# Antibody variants against an archaeal DUF1699 family protein

The target was an archaeal DUF1699 family protein: MKIIKFTNKEKVIKEIEKGVEDEVVYLSIRPSIDVIVALLENDPNIRIILCPPSLYNLTSTRVKNALKKVGISLEKGSHKVGRPVKYNKRDIEEILKLYNSGIPVSKIANELGIPRRTIYYYLNKVKNNEL

The starting antibody Fv, numbered sequentially along its heavy (H:) and light (L:) chains, was: VH: QVQLTESGPGLVAPSQSLSITCTVSGFSLKKQDVHWVRQPPGKGLEWLVVIDSDDRKSYNSALKSRLSISKDNSKSQVFLKMNSLQTDDTAMYYCARLRHSHYWGQGTTLTVSS VL: DIELTQSPATLSVTPGDSVSLSCRASQSVKYRLHWYQQKSHESPRLLIKYILFLESGIPSRFSGSGSGTDFTLSINSVETEDFGMYFCQQDYAFPLTFGGGTKLEIK

Predicted structure:
Amino acid sequence: MKIIKFTNKEKVIKEIEKGVEDEVVYLSIRPSIDVIVALLENDPNIRIILCPPSLYNLTSTRVKNALKKVGISLEKGSHKVGRPVKYNKRDIEEILKLYNSGIPVSKIANELGIPRRTIYYYLNKVKNNEL
Amino acid sequence: QVQLTESGPGLVAPSQSLSITCTVSGFSLKKQDVHWVRQPPGKGLEWLVVIDSDDRKSYNSALKSRLSISKDNSKSQVFLKMNSLQTDDTAMYYCARLRHSHYWGQGTTLTVSS
Amino acid sequence: DIELTQSPATLSVTPGDSVSLSCRASQSVKYRLHWYQQKSHESPRLLIKYILFLESGIPSRFSGSGSGTDFTLSINSVETEDFGMYFCQQDYAFPLTFGGGTKLEIK
Repeated sequence: MKIIKFTNKEKVIKEIEKGVEDEVVYLSIRPSIDVIVALLENDPNIRIILCPPSLYNLTSTRVKNALKKVGISLEKGSHKVGRPVKYNKRDIEEILKLYNSGIPVSKIANELGIPRRTIYYYLNKVKNNEL
Repeated sequence: QVQLTESGPGLVAPSQSLSITCTVSGFSLKKQDVHWVRQPPGKGLEWLVVIDSDDRKSYNSALKSRLSISKDNSKSQVFLKMNSLQTDDTAMYYCARLRHSHYWGQGTTLTVSS
Repeated sequence: DIELTQSPATLSVTPGDSVSLSCRASQSVKYRLHWYQQKSHESPRLLIKYILFLESGIPSRFSGSGSGTDFTLSINSVETEDFGMYFCQQDYAFPLTFGGGTKLEIK
């Protein structure tokens, strides 16, 4: 999940324009047409916009309908973060494939964009049959 | 204020090479991609190539062997080269920015004729 | 390559008529479908991006709809300035491709 806490629309758009890959994006502002278009242009995987319930309720029916028509869900939610990101089975399998072919963990981390500590965590879990 | 302007030779003999320049203003080539698109007379649009802000390039595979693209960020110019021209390469050639708001140049006509 | 098929090839109408132009993709382009207008001796002009979002300065009589592989450009009450060529364009995958166009002409 990408969390965008800016309350200024121009800063929100600039942050999106850096590129986003997340399927879920949290917004602290009401989704406007400009923000939606920026997400469509810069996040090829966009599927869900989360926003606080108050902003969800302030979002016009026109905007909610436009999101639905382009395949994006607007949902009420929180951006509270307290746990490490869990990687899916495909990510773990790719880590194992590269590791077992002799590629150094530091190189695996760079290639997959996964922190070295996370790679060692899953390698240890596999060694101990905890997955 | 965003403008793109193509300049090229106009008329070229078959088997020769094309060189066209796109001059841009109102945006930075360090931040935006520039595309080349052509349109034969009375026909549709055919995408040729893009050069991105990081100098990465993607080509129309049918034409890749004859195309090259480069840019000069300091001069705000993008250069298209096409080798081994044939008469069916006769077209209007456009450079365009195809992100955010879309902007097209006025185009430059290339005629390939004996 | 993703092929975009537009229909009809020509649409003859009287000003004030409402019309719909079709664009069909050979595979899903999700929401990455755009509409252009091109008048004689002019460069293409973006009308609608991402299926349904009107470009700045485009009259509200233009609208877009569809999803995945099936898209429609609608013009409510055609004006004389609307006659010309209309193209759909996808940027879901390289190479970028354009439809063959629909000519909107006065009857």

All structures and binding effects here were predicted by computation, and none was measured.

## 1. Positions L:49, L:50 and L:53

The first variant combined K to L at position L:49, Y to H at L:50 and F to I at L:53. It ranked far worse than the start, and could not be placed reliably on the target.

The original residues had all touched the target's V37. L:Y50 also lay against L40 and E41, while L:F53 covered I33, I36, L40, A66 and V70. Shrinking two rings on this largely hydrophobic patch was a plausible cause, though the replacements were not separated.

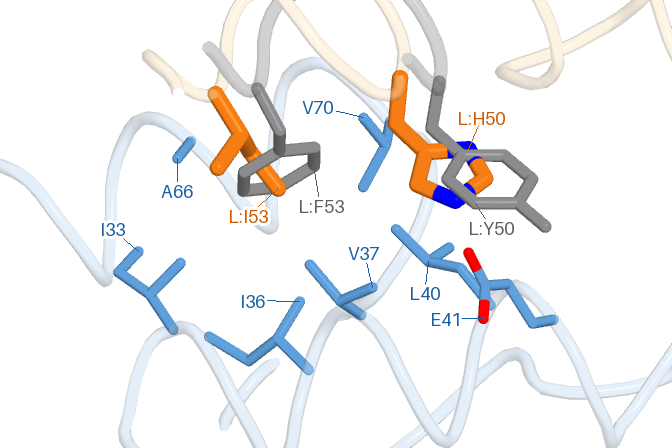
F to I at L:53 and Y to H at L:50, with the target's I33, I36, V37, L40, E41, A66 and V70; old side chains are gray, new ones orange and target residues blue. Only one of the repeated predictions is pictured each time, with dashes for its possible hydrogen bonds; some don't hold up in repeat predictions, and the text doesn't count them.

## 2. Positions H:32, L:30 and L:52

Next came Q to H at position H:32, K to R at L:30 and L to V at L:52. This variant came out ahead in the prediction and became the best design so far.

Where lysine had only grazed the target's P44, L:R30 hydrogen-bonded to the backbones of P44 and I46, despite the nearby positive charge of R47. The binder shifted: L:V52 kept K69 but gave up A66 and V70, and L:F53 also lost V70. Neither residue at H:32 made a lasting contact. Arginine's multiple hydrogen-bond donors offered a likely, but unisolated, explanation.

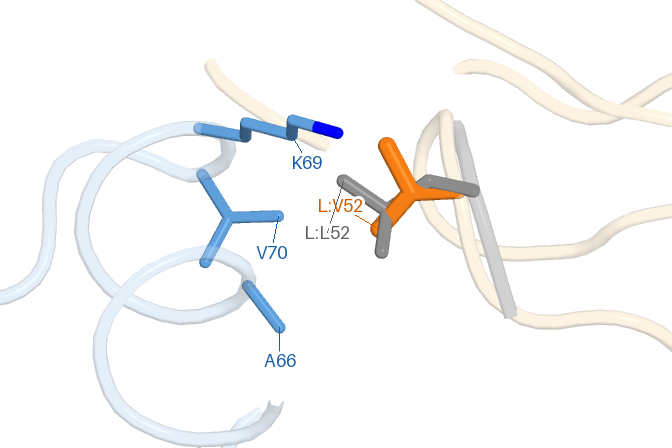
L to V at L:52, beside the target's A66, K69 and V70.

## 3. Positions L:31, L:52 and L:53

Y to V at position L:31, V to Y at L:52 and F to L at L:53 were together strongly disfavored by the calculation, which found no dependable binding arrangement.

L:Y31 had hydrogen-bonded to the backbones of the target's L40 and D43 while resting against L40, I46 and V70. Valine offered neither that reach nor a hydroxyl. The variant also removed the L:53 ring and added bulk beside K69, so several causes were possible.

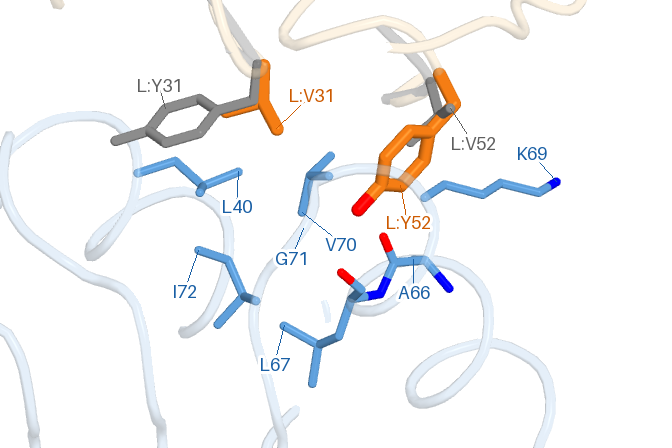
Y to V at L:31 and V to Y at L:52, overlaid on the earlier pose, with target residues including L40, K69 and V70.

## 4. Positions H:32, H:100 and L:52

With H to F at position H:32, H to Q at H:100 and V to A at L:52, the design ranked worse than the best so far.

H:H100 had hydrogen-bonded to the backbone of the target's E41, whereas glutamine only brushed that residue. L:A52 still touched K69, L:F53 regained V70, and H:32 remained uninvolved. The lost bond may have mattered, but no single replacement could be blamed.

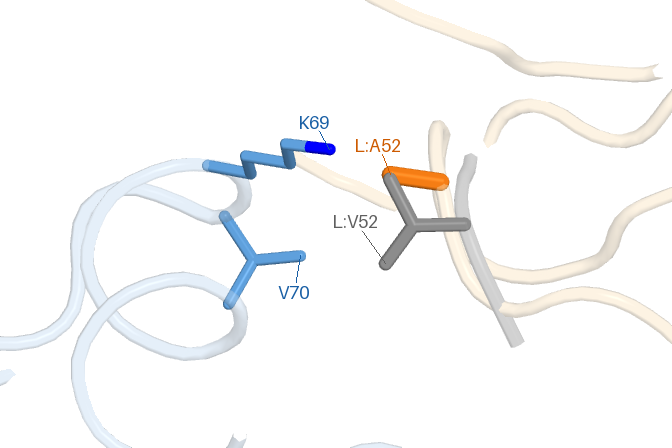
V to A at L:52, with the target's K69 and V70.

## 5. Positions H:100, L:30 and L:51

This variant carried H to R at position H:100, R to K at L:30 and I to L at L:51. It came out behind in the prediction.

H:R100 leaned on the target's E41 without histidine's hydrogen bond, and L:L51 made only glancing contact with K69 and V70. Lysine at L:30 lost both backbone bonds, while neighboring L:Y31 lost its bond to L40 and its contact with I46. This suggested that L:R30 helped seat the loop.

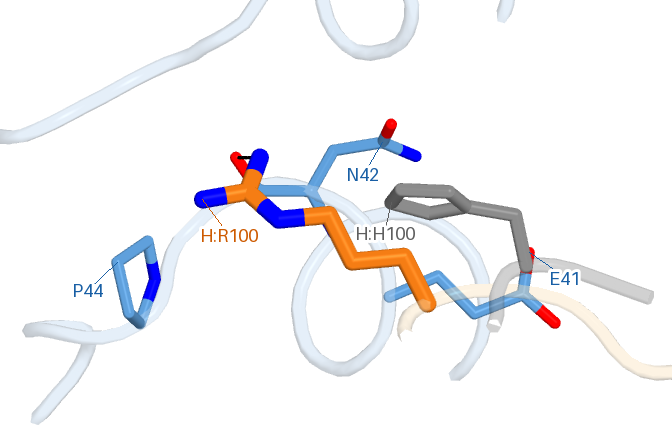
H to R at H:100, near the target's E41, N42 and P44.

## 6. Position H:99

A single replacement, R to K at position H:99, was predicted to bind more tightly and gave the new best design so far.

The arginine had bonded to the target's N42 at the start, but by now had no persistent contact. Lysine lay against E41 and hydrogen-bonded to N42, and H:H100 gained further hydrogen bonds to E41. The slimmer side chain apparently fitted this polar edge better while keeping its positive charge.

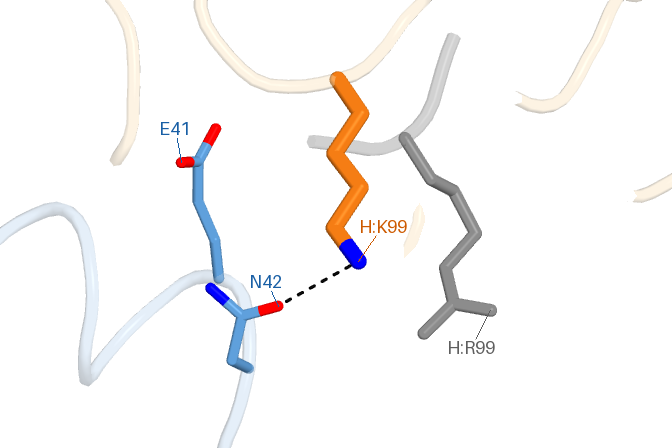
R to K at H:99, with the target's E41 and N42.

## 7. Position L:51

I to T at position L:51, also made alone, ranked worse.

Isoleucine had only skimmed the target's K69, and threonine made no consistent contact. So small a difference did not clearly explain the result; the larger hydrophobic residue may have supported the loop.

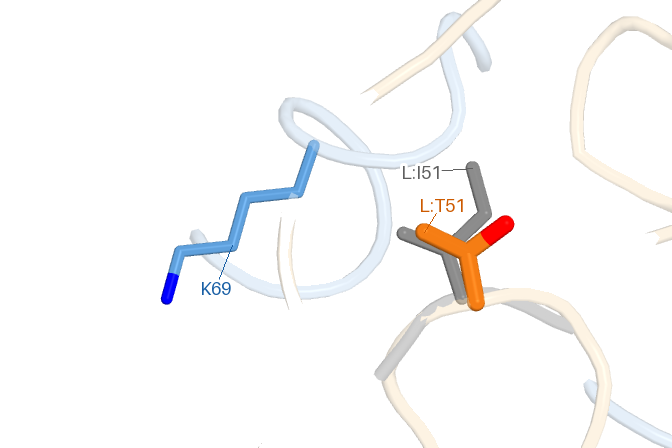
I to T at L:51, beside the target's K69.

## 8. Positions H:99, L:50 and L:53

The calculation strongly disfavored the combination of K to L at position H:99, Y to R at L:50 and F to L at L:53. No trustworthy complex emerged.

Leucine could not reproduce the bond from H:K99 to the target's N42. L:Y50 had both covered V37 and L40 and hydrogen-bonded to E41. Arginine might have suited that acid, but probably served the hydrophobic patch poorly, especially with the L:53 ring gone.

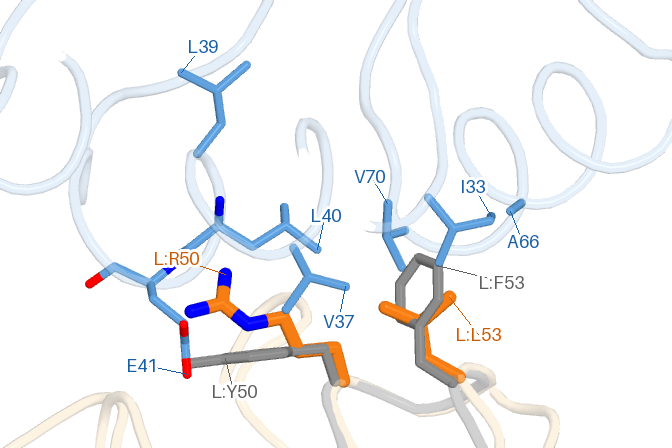
F to L at L:53 and Y to R at L:50, overlaid on the earlier pose, with target residues including I33, V37, L40 and E41.

## 9. Positions L:30, L:50 and L:51

R to W at position L:30, Y to F at L:50 and I to W at L:51 came out far behind in the prediction, leaving the binder's placement uncertain.

The variant removed the groups that had bonded to the target's P44, I46 and E41, and introduced two bulky rings. Lost hydrogen bonds, crowding or both could have been responsible.

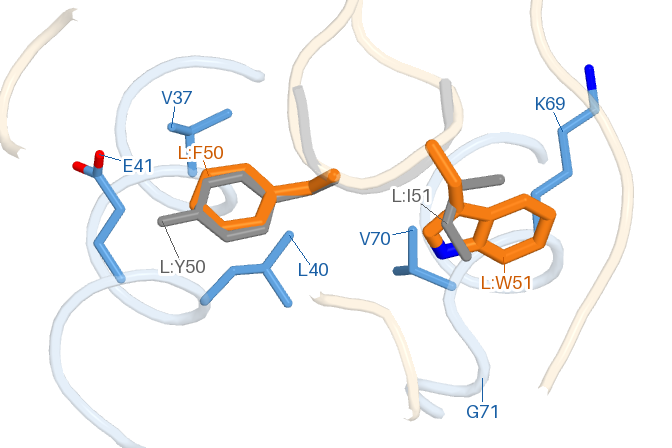
Y to F at L:50 and I to W at L:51, overlaid on the earlier pose, with target residues including V37, L40, E41 and K69.

## 10. Positions L:31, L:52 and L:96

Here the replacements were Y to F at position L:31, V to A at L:52 and L to Y at L:96. The variant was predicted to bind more weakly.

L:F31 retained the contacts with the target's L40, I46 and V70 but, lacking a hydroxyl, lost the backbone bonds to L40 and D43. L:A52 kept K69, L:F53 regained V70, and L:96 had no stable contact either way. The missing hydroxyl was the clearest suspect, though not tested alone.

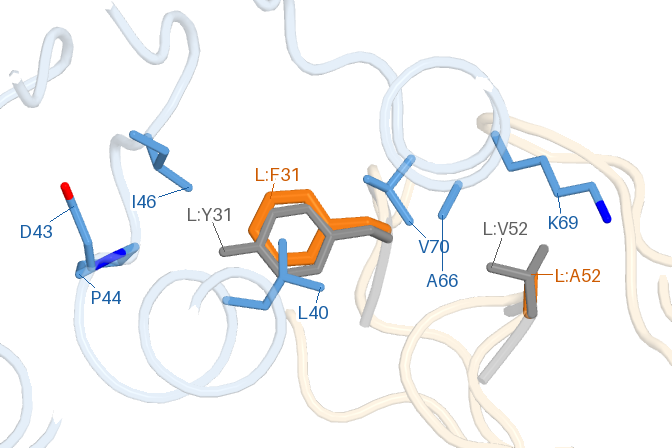
Y to F at L:31 and V to A at L:52, with target residues including L40, D43, I46, K69 and V70.

## 11. Position L:31

On its own, Y to V at position L:31 ranked far worse, with no reliably modelled complex.

This replacement was therefore sufficient to disrupt the predicted interface. The phenylalanine variant had at least stayed in place, suggesting that the ring anchored the binder against L40, I46 and V70, while the hydroxyl added backbone bonds.

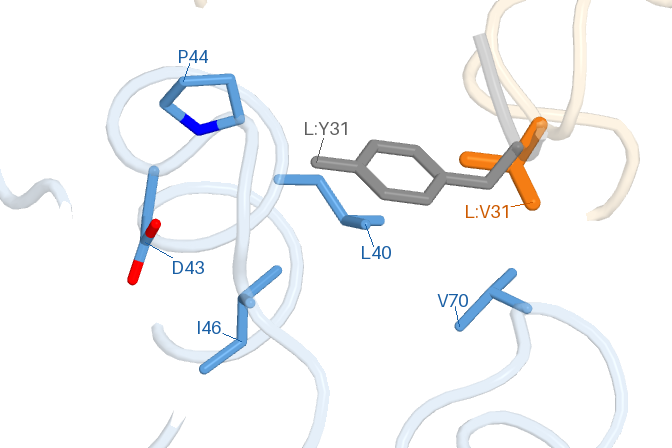
Y to V at L:31, with the target's L40, D43, P44, I46 and V70.

## 12. Positions H:100, H:102 and L:54

H to Q at position H:100, H to N at H:102 and L to Q at L:54 were favored by the calculation, and all three entered the best design so far.

H:Q100 kept a bond from its backbone to the target's E41, gave up histidine's other bond there, and reached E17. The other two positions had no sustained target contact before or after, so the contacts explained little. Glutamine at H:100 had also appeared in variant 4, which ranked worse, so its value may have depended on context.

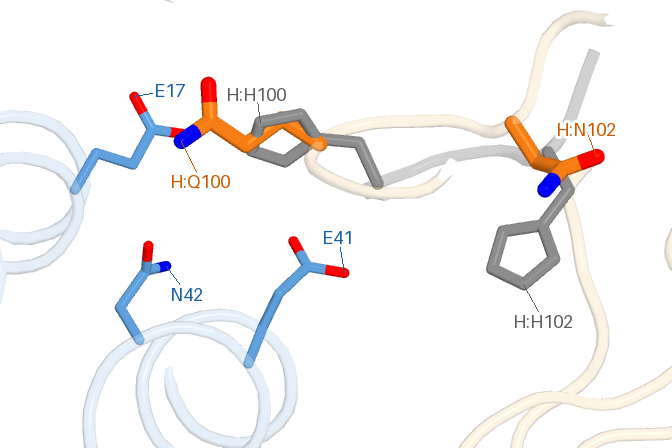
H to Q at H:100 and H to N at H:102, with the target's E17, E41 and N42.

## 13. Positions L:31, L:50 and L:53

A variant with Y to D at position L:31, Y to K at L:50 and F to L at L:53 fell far behind in the prediction, and its position on the target was unresolved.

All three rings contacting the target's L40 were gone. Two became charged residues, which are costly to bury and probably suited this hydrophobic surface badly.

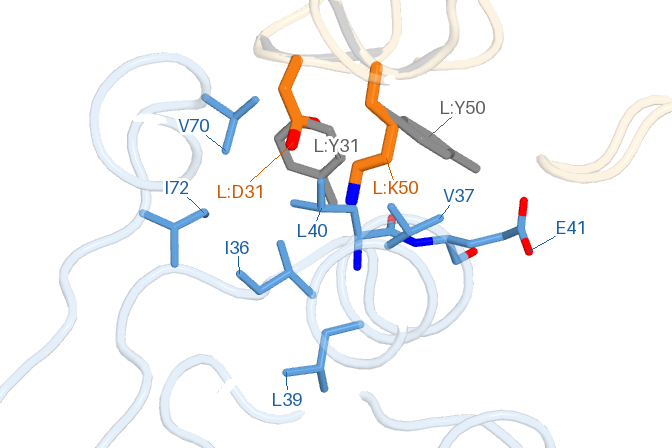
Y to D at L:31 and Y to K at L:50, overlaid on the earlier pose, with target residues including V37, L40, E41 and V70.

## 14. Position L:53

F to W at position L:53 was strongly disfavored by the calculation, which yielded no convincing complex.

Phenylalanine had nestled among the target's I33, V37, L40 and A66. Tryptophan preserved aromatic character but was probably too large. Since variants with isoleucine or leucine here had also ranked far worse, albeit alongside other replacements, the site appeared to require a particular shape.

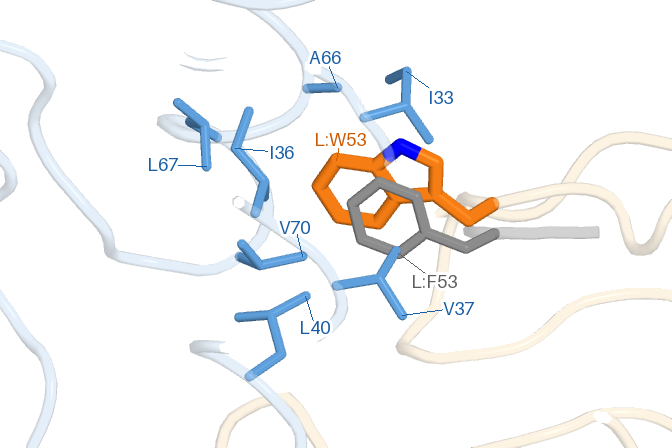
F to W at L:53, with target residues including I33, V37, L40 and A66.

## What the target wanted from a binder

The best design overall was variant 12, which carried forward the replacements of variants 2 and 6 and ranked far better than the start, with a confidently predicted interface: VH: QVQLTESGPGLVAPSQSLSITCTVSGFSLKKHDVHWVRQPPGKGLEWLVVIDSDDRKSYNSALKSRLSISKDNSKSQVFLKMNSLQTDDTAMYYCARLKQSNYWGQGTTLTVSS VL: DIELTQSPATLSVTPGDSVSLSCRASQSVRYRLHWYQQKSHESPRLLIKYIVFQESGIPSRFSGSGSGTDFTLSINSVETEDFGMYFCQQDYAFPLTFGGGTKLEIK

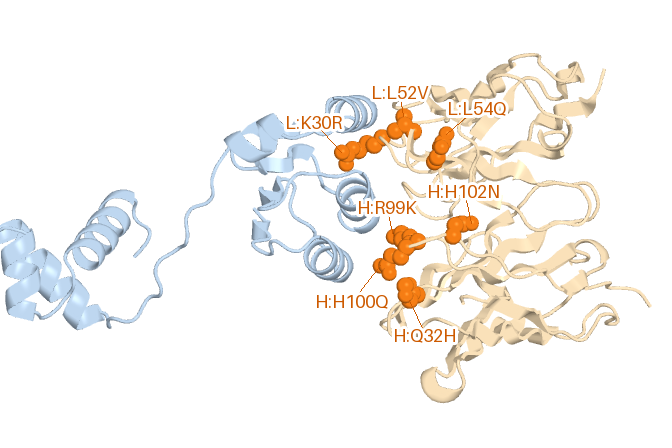
The whole final complex, with the target pale blue, the binder pale orange and side chains differing from the start as orange spheres.

The predictions favored three aromatic residues around the target's L40: phenylalanine at L:53 for the hydrophobic patch, and tyrosines at L:31 and L:50 to combine packing with hydrogen bonds. The evidence was firmest for L:31 and L:53, since L:50 was never changed alone.

Around this core, they favored arginine at L:30 for the P44 and I46 backbones, lysine at H:99 beside E41, and isoleucine over threonine at L:51. H:Q100 and L:V52 were accepted in combinations, while L:R32 kept its bond to the L40 backbone and L:K49 its contact with V37.

The changes to avoid, by these predictions, were shrinking the core rings or swapping them for charges, enlarging L:53 to tryptophan and, less certainly, removing the groups that bonded to the target's backbone.